Scientist: The target is a DUF5611 domain-containing protein from Ferroplasma: MRTYPVKKTIKINETYVMETLKSRNLEFQQEGDHIISSYPGLKKIELWTDGKKLYVETETDTQYSNPGETIKFFNNLLEALTGYTTKERKKLISK

The starting binder is an antibody Fv, numbered sequentially along each chain: VH: EVQLQQSGPVLVKPGASVKISCKASGYTDDRFFVHWVRQSNGKSLEWIGRIHPESDVTSYKHNFKDKASLTVDKSSSTAYMELHSLTSEDSAVYYCARRSFYYWGQGTTLTVSS VL: QAVVTQESALTTSPGETVTLTCRSSTGAVTVFHLVNWVQEKPDHLFTGLIAGVNNRDPGVPARFSGSLIGDKAALTITGAQTEDEAIYFCALEYNDVRVFGGGTKLTVL

Here is the predicted structure of the unmutated complex.
């Protein structure tokens, strides 16, 4: 499980998560209060929020031949959901 | 396998406060909200609010914002709802629910009588 | 203020297919409303059936299914059984607030 800060200009909720996935042509389903999706290289992407932070749990496909594509996708998804770039997220975690 | 055990029925006078407990047993999953709902007159359900056990972040329906206070004790896997300034209109059966609304407690009957 | 409307009562017979509906006062029901279907049996026995449009909770019989029909969410019981006699609630989400319908009393005769 990973926890990500979310930019104050974003009202993160379940609807925002689902809309972000739909805009990227990703299929998803609801599991309780969580949103489940997938991508080549990620068997499962589980997303949820408390209304302030984004929580993510992934199940990696270790047999996928192009992990660089998967990492690029995942970083772009996190930027869309949180409003922070990969560089900005690294800075926030360090302090 | 998940069971939600709520505290027993409560009879109080107007103006009192009460604290209702909801203890989870079996597999505990702190990644899901604990929701609180009440049923008045055996009919309508009203969502009161929710709390995230990991972060303690709460949200409430507007009309319950000053009526209810939600907390969680992670060490005992117990959620609590405190209800304030009770009136006869608060007499209802109160439920906790988890994994959205899949698992439900058995309910706690609250009677506010003068 | 959003209002969620359900049929007050429906009657069916064992083996028949029955569909319960859930309407939003704000417009068409979509996947973004976080639809939930819940069953209440006698003595306040509540159990979740479906989260989202059609994601059955574990252990829920396959005769229960969810869908979107026109502007409504729907719960369909294919081959109703006498034990399905209960009150069925739907819930929809609006701006992080959950709103329940009034419930449908299903009678199986």
């Amino acid at each position: 499980m990973r926890t990500y800060p979310v930019k104050k200009t974003i009202k993160i909720n379940e609807t925002y998560v689902m809309e972000t996935l739909k805009s990227r042509n990703l299929e998803f389903q609801q599991e309780g209060d969580h949103i489940i999706s997938s991508y080549p290289g990620l068997k499962k992407i589980e997303l949820w929020t408390d209304g302030k932070k984004l929580y993510v749990e992934t199940e990696t496909d270790t047999q996928y031949s192009n992990p660089g594509e998967t990492i690029k996708f995942f970083n772009n998804l996190l930027e869309a959901l949180t409003g922070y770039t990969t560089k900005e997220r690294k800075k926030l975690i360090s302090k | 396998e998940v069971q939600l055990q709520q505290s027993g029925p409560v009879l109080v006078k107007p103006g009192a406060s009460v604290k209702i407990s909801c203890k989870a047993s079996g597999y505990t999953d702190d990644r899901f909200f604990v929701h609180w709902v009440r049923q008045s007159n055996g009919k309508s359900l009203e969502w009161i609010g929710r709390i995230h056990p990991e972060s303690d972040v709460t949200s409430y329906k507007h009309n319950f914002k000053d009526k209810a206070s939600l907390t969680v004790d992670k060490s005992s896997s117990t959620a609590y709802m405190e209800l304030h300034s009770l009136t006869s209109e608060d007499s209802a059966v109160y439920y906790c629910a988890r994994r959205s609304f899949y698992y439900w407690g058995q309910g706690t009957t609250l009677t506010v009588s003068s | 203020q959003a209002v969620v409307t359900q049929e007050s009562a429906l009657t069916t017979s064992p083996g028949e297919t029955v569909t319960l509906t859930c309407r939003s006062s704000t417009g068409a029901v979509t996947v973004f409303h976080l639809v939930n279907w819940v069953q209440e049996k006698p003595d306040h026995l509540f159990t979740g059936l479906i989260a989202g449009v059609n994601n059955r909770d574990p252990g829920v019989p396959a005769r229960f299914s969810g869908s979107l029909i026109g502007d409504k969410a729907a719960l369909t019981i294919t081959g109703a059984q006498t034990e399905d006699e209960a009150i069925y609630f739907c819930a929809l989400e609006y701006n992080d607030v959950r709103v329940f319908g009034g419930g449908t009393k299903l009678t199986v005769l």

How does it sit?

Colleague: Every structure and binding effect here is computed, not measured. The heavy chain covers the target's acidic Glu31, Asp33 and Asp50 and reaches the strands bearing His34 and Trp48. The light chain lies against target Gln30 and the helix around Met18. I'll label binder residues heavy-chain or light-chain; the rest are the target's.

Scientist: Heavy-chain Arg31 in CDR-H1 forms salt bridges with target Glu46 and Glu57, while heavy-chain Phe32 and Ser100 touch Gly32. Do heavy-chain Arg31Lys, Phe32Val and Ser100Thr raise binding?

Colleague: They don't; predicted binding drops sharply. Lysine keeps only the Glu57 bridge, and valine merely grazes the target. Threonine hydrogen-bonds to Gly32 and Asp33, but two other interactions with Asp33 disappear, probably adding to the cost.

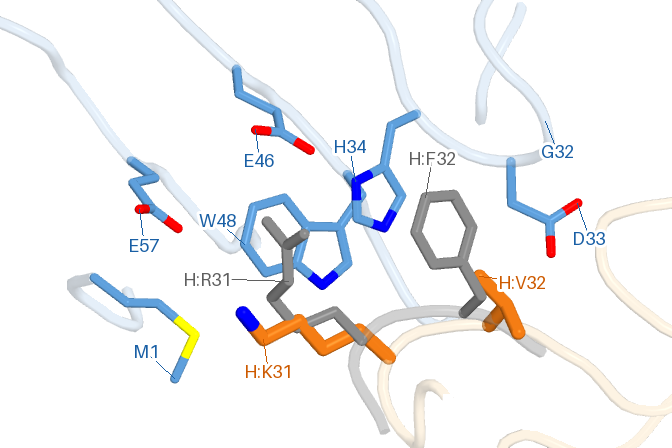
Heavy-chain Arg31Lys and Phe32Val near target His34, Glu46 and Glu57, with old side chains gray, new ones orange and target residues blue. Each close-up shows one of several predicted models, with close polar atoms joined by dashes; the text counts only contacts that most of the models share.

Scientist: Heavy-chain Arg99 in CDR-H3 pairs with target Glu31, light-chain Asn55 bonds to Gln30's backbone, and light-chain Val97 has no steady contact. Heavy-chain Arg99Lys with light-chain Asn55Lys and Val97Leu: gain, loss or wash?

Colleague: A predicted wash, so we keep the start. Both lysines pair with Glu31, and the leucine stays clear. Preserved charge pairing may offset the lost hydrogen bond.

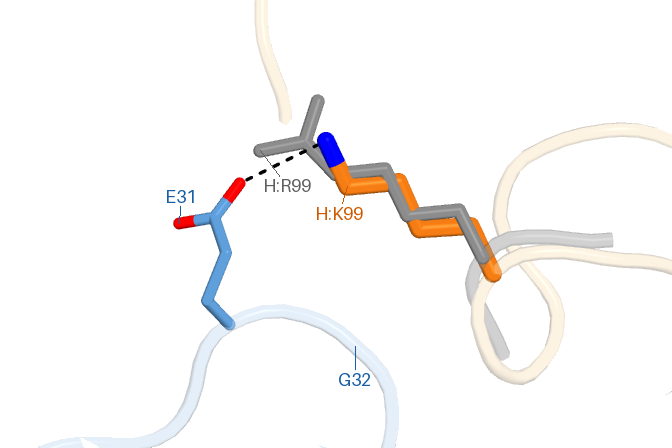
Heavy-chain Arg99Lys beside target Glu31 and Gly32.

Scientist: Light-chain Val35 brushes target Gln30, and light-chain Gly52 bonds to it through the backbone. Do light-chain Val35Asp and Gly52Ala, with heavy-chain Arg31Lys, make a better binder?

Colleague: No, a much poorer one in the predictions. Lysine again misses Glu46, aspartate finds no partner, and alanine touches Gln30 without the hydrogen bond. The lost polar interactions could explain it.

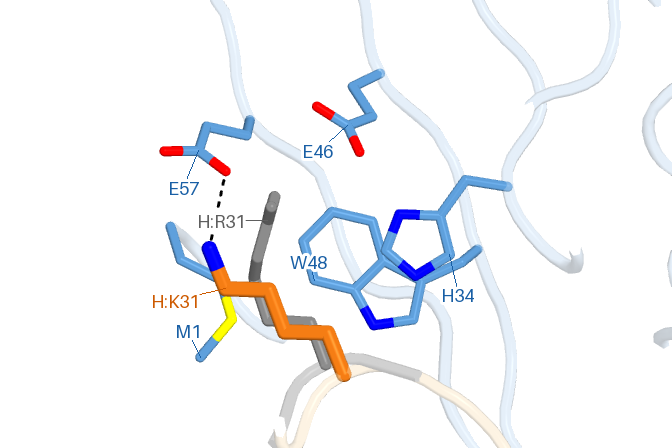
Heavy-chain Arg31Lys near target Trp48, Glu46 and Glu57.

Scientist: Heavy-chain Phe33 rests against target Asp33 and Asp50, and light-chain Phe32 in CDR-L1 covers Thr15, Met18, Glu19 and Lys22. Is heavy-chain Phe33Tyr with light-chain Phe32Met and Gly52Met stronger or weaker?

Colleague: Far weaker, as modelled. Tyrosine adds hydrogen bonds, but light-chain Met32 misses Lys22 and light-chain Met52 loses the Gln30 bond. Bulk replacing glycine may disturb the fit, since contacts elsewhere go too.

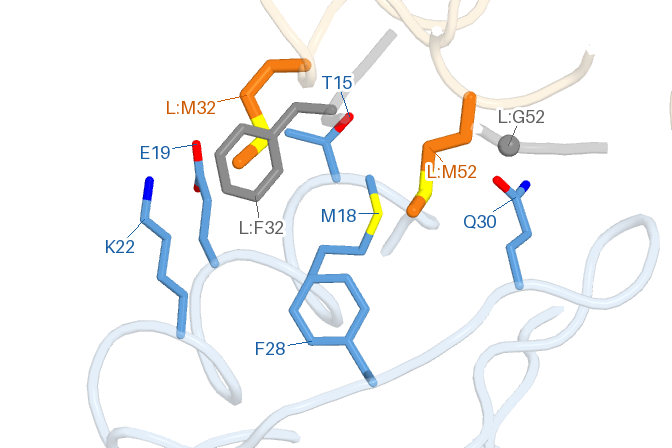
Light-chain Phe32Met and Gly52Met near target Met18, Lys22 and Gln30.

Scientist: Light-chain Leu34 nestles against target Glu14, Met18 and Gln30. Should light-chain Leu34Asp, with heavy-chain Phe32Trp and Arg99Asn by Gly32 and Glu31, go into affinity maturation?

Colleague: No; predicted binding suffers badly, and the mutant has no reliable placement. Putting an acid near Glu14 and removing Glu31's positive partner are both plausible causes.

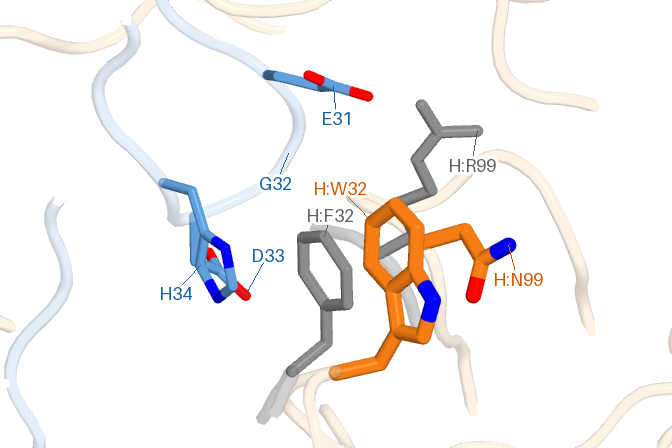
Heavy-chain Phe32Trp and Arg99Asn, laid onto the earlier pose, near target Glu31 and His34.

Scientist: Heavy-chain Phe32 contacts target Gly32 and His34, light-chain Val31 contacts Phe28, and light-chain Val35 skims Gln30. Do heavy-chain Phe32Tyr and light-chain Val31Ala and Val35Ala raise binding?

Colleague: They don't; they're predicted to lower it. Tyrosine gains a hydrogen bond to Glu31, but the alanines lose the valines' contacts. That thinner packing may outweigh the bond.

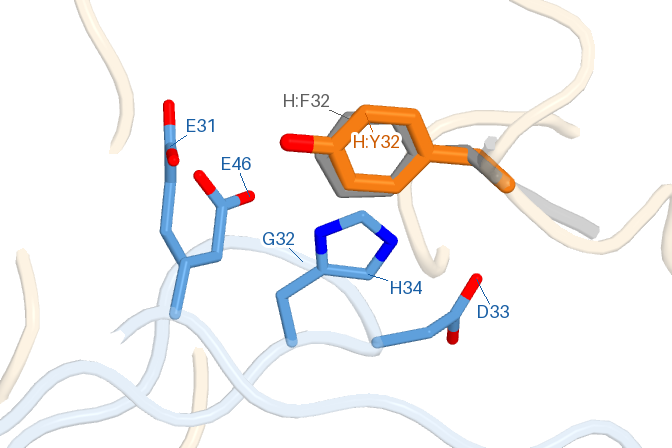
Heavy-chain Phe32Tyr beside target Glu31 and His34.

Scientist: Heavy-chain Ser55 hydrogen-bonds to target Asp50, as light-chain Asn55 does to Gln30. Heavy-chain Arg31Lys and Ser55Lys with light-chain Asn55Gln: gain, loss or wash?

Colleague: A large predicted loss. The pose is too uncertain to read contacts from, so the cause remains open.

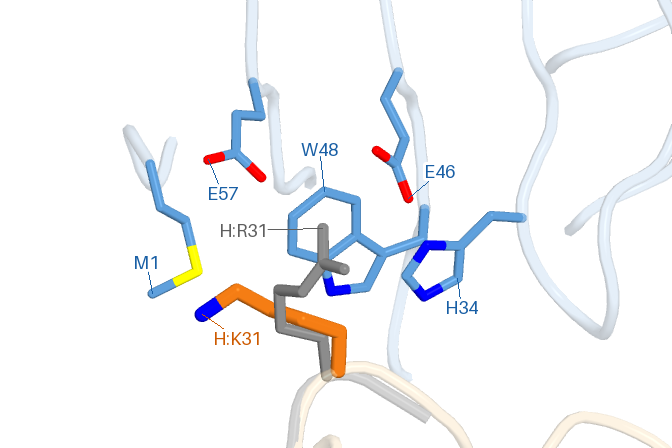
Heavy-chain Arg31Lys, laid onto the earlier pose, near target Glu46 and Glu57.

Scientist: Heavy-chain Arg50 in CDR-H2 pairs with target Glu14, while light-chain Val35 and Asn95 make little or no contact. Is heavy-chain Arg50Tyr with light-chain Val35Asn and Asn95Ser a better binder?

Colleague: No, it's predicted to be poorer. Tyrosine only brushes Asp50, and neither light-chain replacement engages. Light-chain Arg98 switches from Asp33 to Glu14, suggesting these acids are now short of a positive partner.

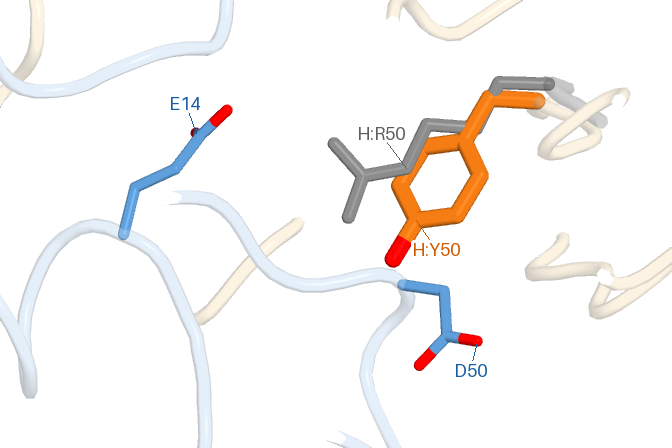
Heavy-chain Arg50Tyr near target Glu14 and Asp50.

Scientist: Heavy-chain Phe32 and Ser100 both meet the target's Gly32 loop. Is heavy-chain Phe32Leu and Ser100Thr with light-chain Val35Asn stronger or weaker?

Colleague: Weaker, by prediction. Leucine touches Asp33 and His34, threonine bonds to the loop, and asparagine makes no steady contact. Heavy-chain Arg99 loses its Glu31 bridge, so the fit around this loop may be disturbed.

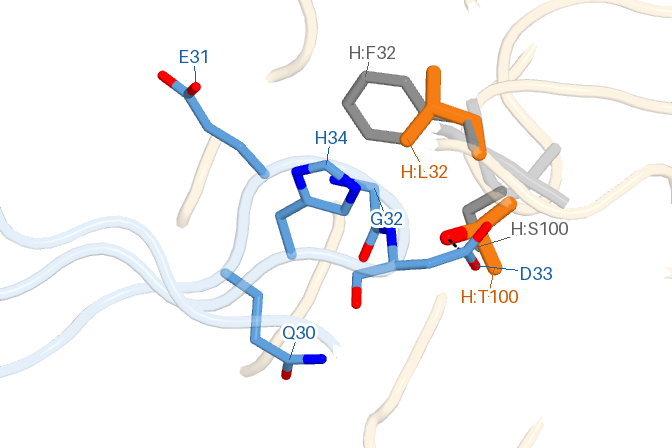
Heavy-chain Phe32Leu and Ser100Thr near target Glu31, Gly32 and Asp33.

Scientist: Heavy-chain Val57 touches target Asp50 and Lys52, light-chain Leu34 touches Met18, and light-chain Asp96 bonds to Asn13, close to acidic Glu14. Should heavy-chain Val57Ile with light-chain Leu34Phe and Asp96Arg go forward?

Colleague: No; computed binding falls steeply. The pose shifts, and none of the new residues holds a steady contact. Larger side chains may simply not fit, however attractive the charge reversal looks.

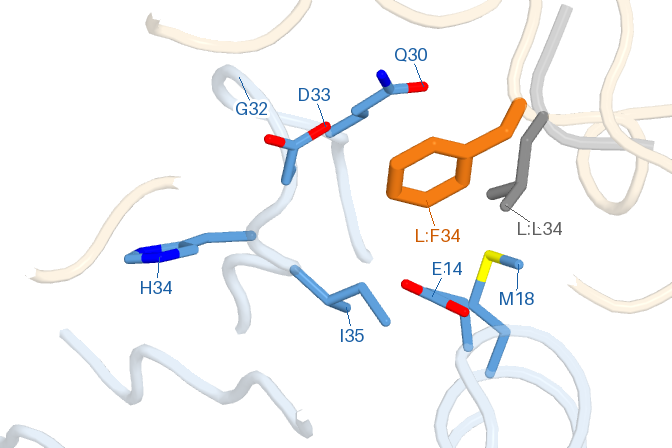
Light-chain Leu34Phe near target Glu14, Met18 and Gln30.

Scientist: Heavy-chain His52 in CDR-H2 touches only target Asp50. Does heavy-chain His52Phe, with heavy-chain Phe32Tyr by His34 and light-chain Val35Ile by Gln30, raise binding?

Colleague: It does in the predictions, making this the best design so far. Phenylalanine reaches Trp48 and Tyr55 as well as Asp50, tyrosine bonds to Glu31, and isoleucine still only skims Gln30. The added aromatic packing is a likely contributor, though no mutation is isolated.

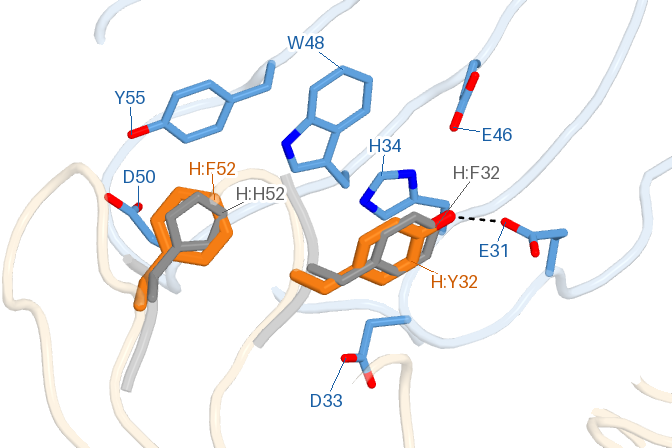
Heavy-chain Phe32Tyr and His52Phe near target Glu31, Trp48 and Tyr55.

Scientist: On that new design, heavy-chain Ser100 bonds to target Asp33 through its backbone, light-chain Asp57 has no steady contact, and light-chain Asn95 grazes Lys11. Heavy-chain Ser100Ala with light-chain Asp57Glu and Asn95Asp: gain, loss or wash?

Colleague: A wash, as computed, so none is kept. Alanine preserves the backbone bond and Gly32 contact, suggesting the hydroxyl is dispensable. Neither new acid engages the target.

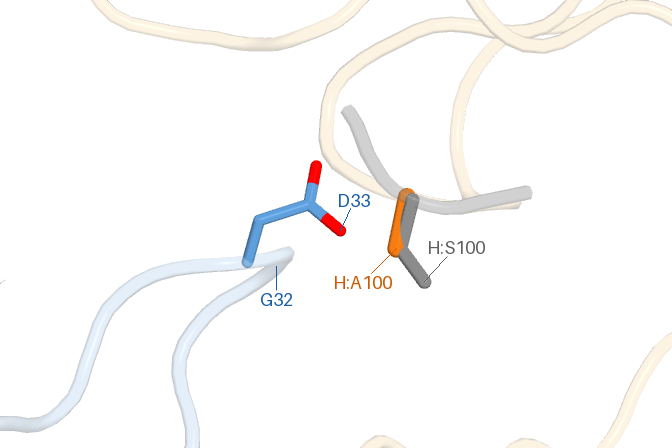
Heavy-chain Ser100Ala beside target Gly32 and Asp33.

Scientist: Heavy-chain Ser55 bonds to target Asp50, and light-chain Phe32 and Leu34 flank Met18. Is heavy-chain Ser55Ile with light-chain Phe32Leu and Leu34Tyr better than the best design so far?

Colleague: No, it's predicted to be far poorer, with no dependable pose. Isoleucine cannot supply serine's hydrogen bond, and the light-chain replacements may spoil the fit against the helix.

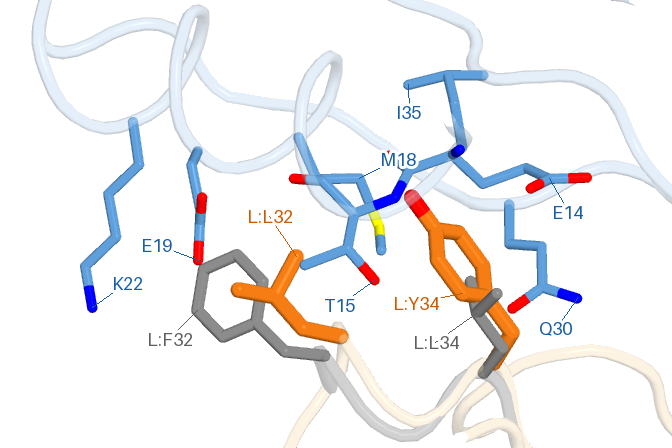
Light-chain Phe32Leu and Leu34Tyr, laid onto the earlier pose, near target Met18 and Gln30.

Scientist: Heavy-chain Arg50 pairs with target Glu14, heavy-chain Phe52 meets Trp48, and light-chain Asn55 bonds to Gln30. Is heavy-chain Arg50Leu and Phe52Tyr with light-chain Asn55Leu stronger or weaker?

Colleague: Weaker, in the models. Tyrosine keeps the packing and adds a bond to Trp48, but the leucines forfeit the salt bridge and the Gln30 bond, which probably matter more.

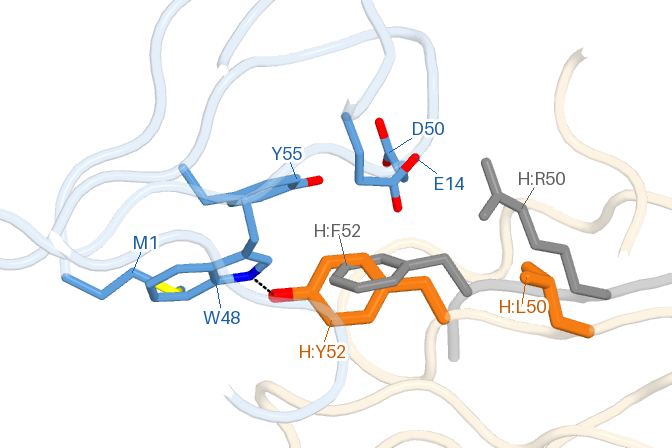
Heavy-chain Phe52Tyr and Arg50Leu near target Glu14, Trp48 and Tyr55.

Scientist: Heavy-chain Phe52 and Val57 both touch target Asp50, and light-chain Glu93 in CDR-L3 bonds to Thr15. Should heavy-chain Phe52Trp and Val57His with light-chain Glu93Ser go forward?

Colleague: No; they're expected to undermine binding. Tryptophan finds no new partners, histidine trades Asp50 and Lys52 for Gly51, and serine loses Thr15. Poorer packing on the Asp50 loop may be responsible.

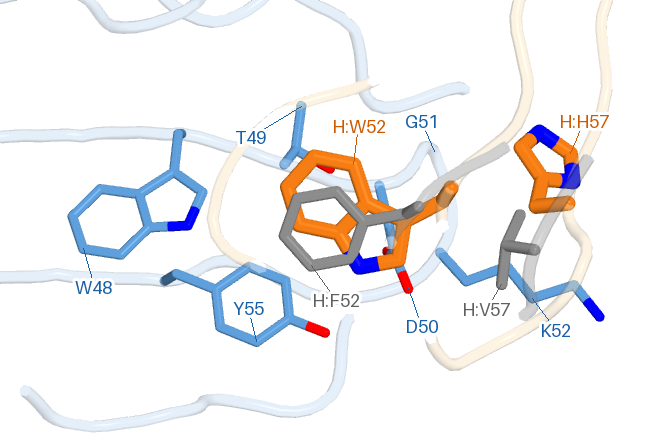
Heavy-chain Phe52Trp and Val57His near target Trp48, Asp50 and Lys52.

Scientist: Heavy-chain Phe33 lies against target Asp33 and Asp50, heavy-chain Ser100 against Gly32, and light-chain Glu93 against Thr15. Do heavy-chain Phe33His and Ser100Ala with light-chain Glu93Leu raise binding?

Colleague: They do, by prediction, and this becomes the best design so far. Histidine and leucine make only light contact, and alanine keeps Gly32. The benefit may be indirect: heavy-chain Arg50 gains a bridge to Asp33, and heavy-chain Arg31 a backbone bond to Trp48. Shedding a negative charge may also suit this acidic surface.

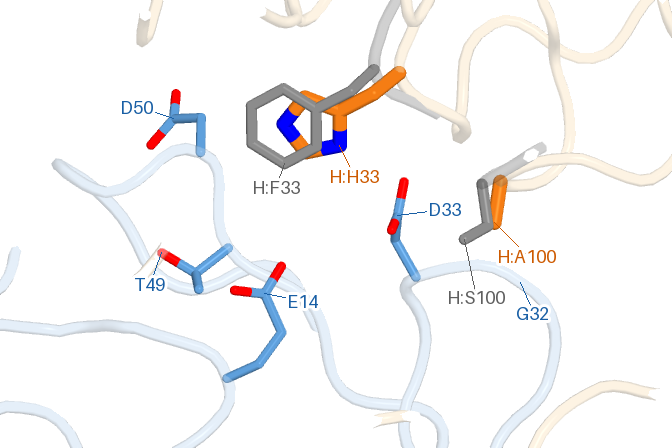
Heavy-chain Phe33His and Ser100Ala near target Gly32, Asp33 and Asp50.

Scientist: In that design, heavy-chain Arg31 still bridges target Glu46 and Glu57, light-chain framework Ala51 touches Gln30, and light-chain Asp96 engages Lys11 and Asn13. Heavy-chain Arg31Trp with light-chain Ala51Gln and Asp96Ser: gain, loss or wash?

Colleague: A predicted wash, so they aren't kept. Tryptophan lies against Met1, Trp48 and Tyr55, glutamine bonds to Gly32's backbone, and serine keeps the Asn13 bond without repelling Glu14. Together these may compensate for the lost salt bridges.

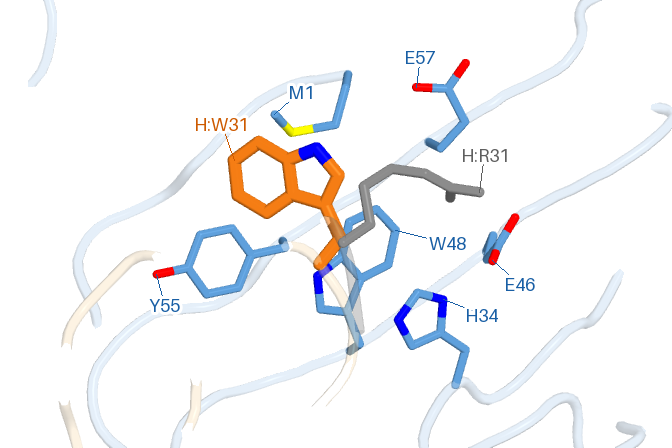
Heavy-chain Arg31Trp near target Met1, Trp48 and Tyr55.

Scientist: Heavy-chain His33 skims target Asp33, heavy-chain Phe52 meets Trp48, and light-chain Ile35 now has a backbone bond to Gln30. Do the reversions heavy-chain His33Phe and Phe52His and light-chain Ile35Val make a better binder?

Colleague: No, a poorer one, as modelled. Phenylalanine regains close contact with Asp33, but histidine misses Trp48, valine loses the Gln30 bond, and heavy-chain Arg50 releases Asp33. Those losses probably dominate.

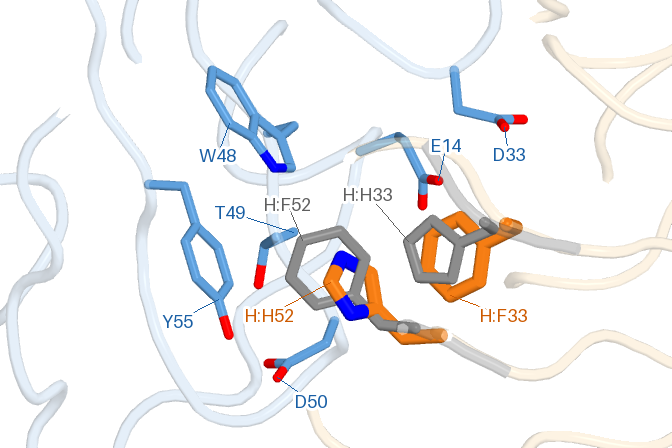
Heavy-chain Phe52His and His33Phe near target Asp33, Trp48 and Tyr55.

Scientist: Which design is best overall?

Colleague: The one carrying heavy-chain Phe32Tyr, Phe33His, His52Phe and Ser100Ala with light-chain Val35Ile and Glu93Leu. It has a confidently modelled interface and is predicted to bind far better than the start: VH: EVQLQQSGPVLVKPGASVKISCKASGYTDDRYHVHWVRQSNGKSLEWIGRIFPESDVTSYKHNFKDKASLTVDKSSSTAYMELHSLTSEDSAVYYCARRAFYYWGQGTTLTVSS VL: QAVVTQESALTTSPGETVTLTCRSSTGAVTVFHLINWVQEKPDHLFTGLIAGVNNRDPGVPARFSGSLIGDKAALTITGAQTEDEAIYFCALLYNDVRVFGGGTKLTVL

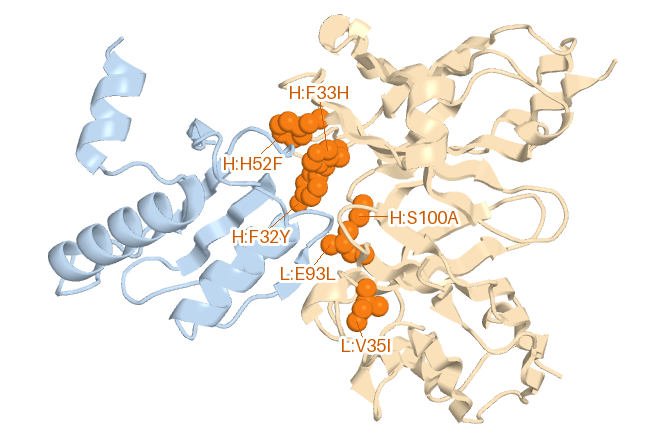
The final complex, target pale blue and binder pale orange, with side chains that differ from the start as orange spheres.

Scientist: So what does this target want?

Colleague: Mutations came in groups, so single positions are inferences. The predictions favor positive partners for the target's acids: heavy-chain Arg50 for Glu14 and Asp33, light-chain Arg98 for Asp33, and arginine or lysine at heavy-chain 99 for Glu31. Heavy-chain 31 suits arginine, though tryptophan's packing may substitute.

They also favor heavy-chain Phe52 against target Trp48 and Tyr55, heavy-chain Tyr32 bonding to Glu31, and small heavy-chain Ser55, Val57 and Ala100 against the target's loops. Light-chain Phe32 and Leu34 fit the Met18 helix, with light-chain Ile35 and Gly52 offering backbone bonds to Gln30.

Avoid lysine at heavy-chain 31, removing the charge at heavy-chain 50, enlarging heavy-chain Ser55 or light-chain Gly52, and replacing light-chain Phe32 or Leu34. Every mutant with one of those changes is predicted to bind worse.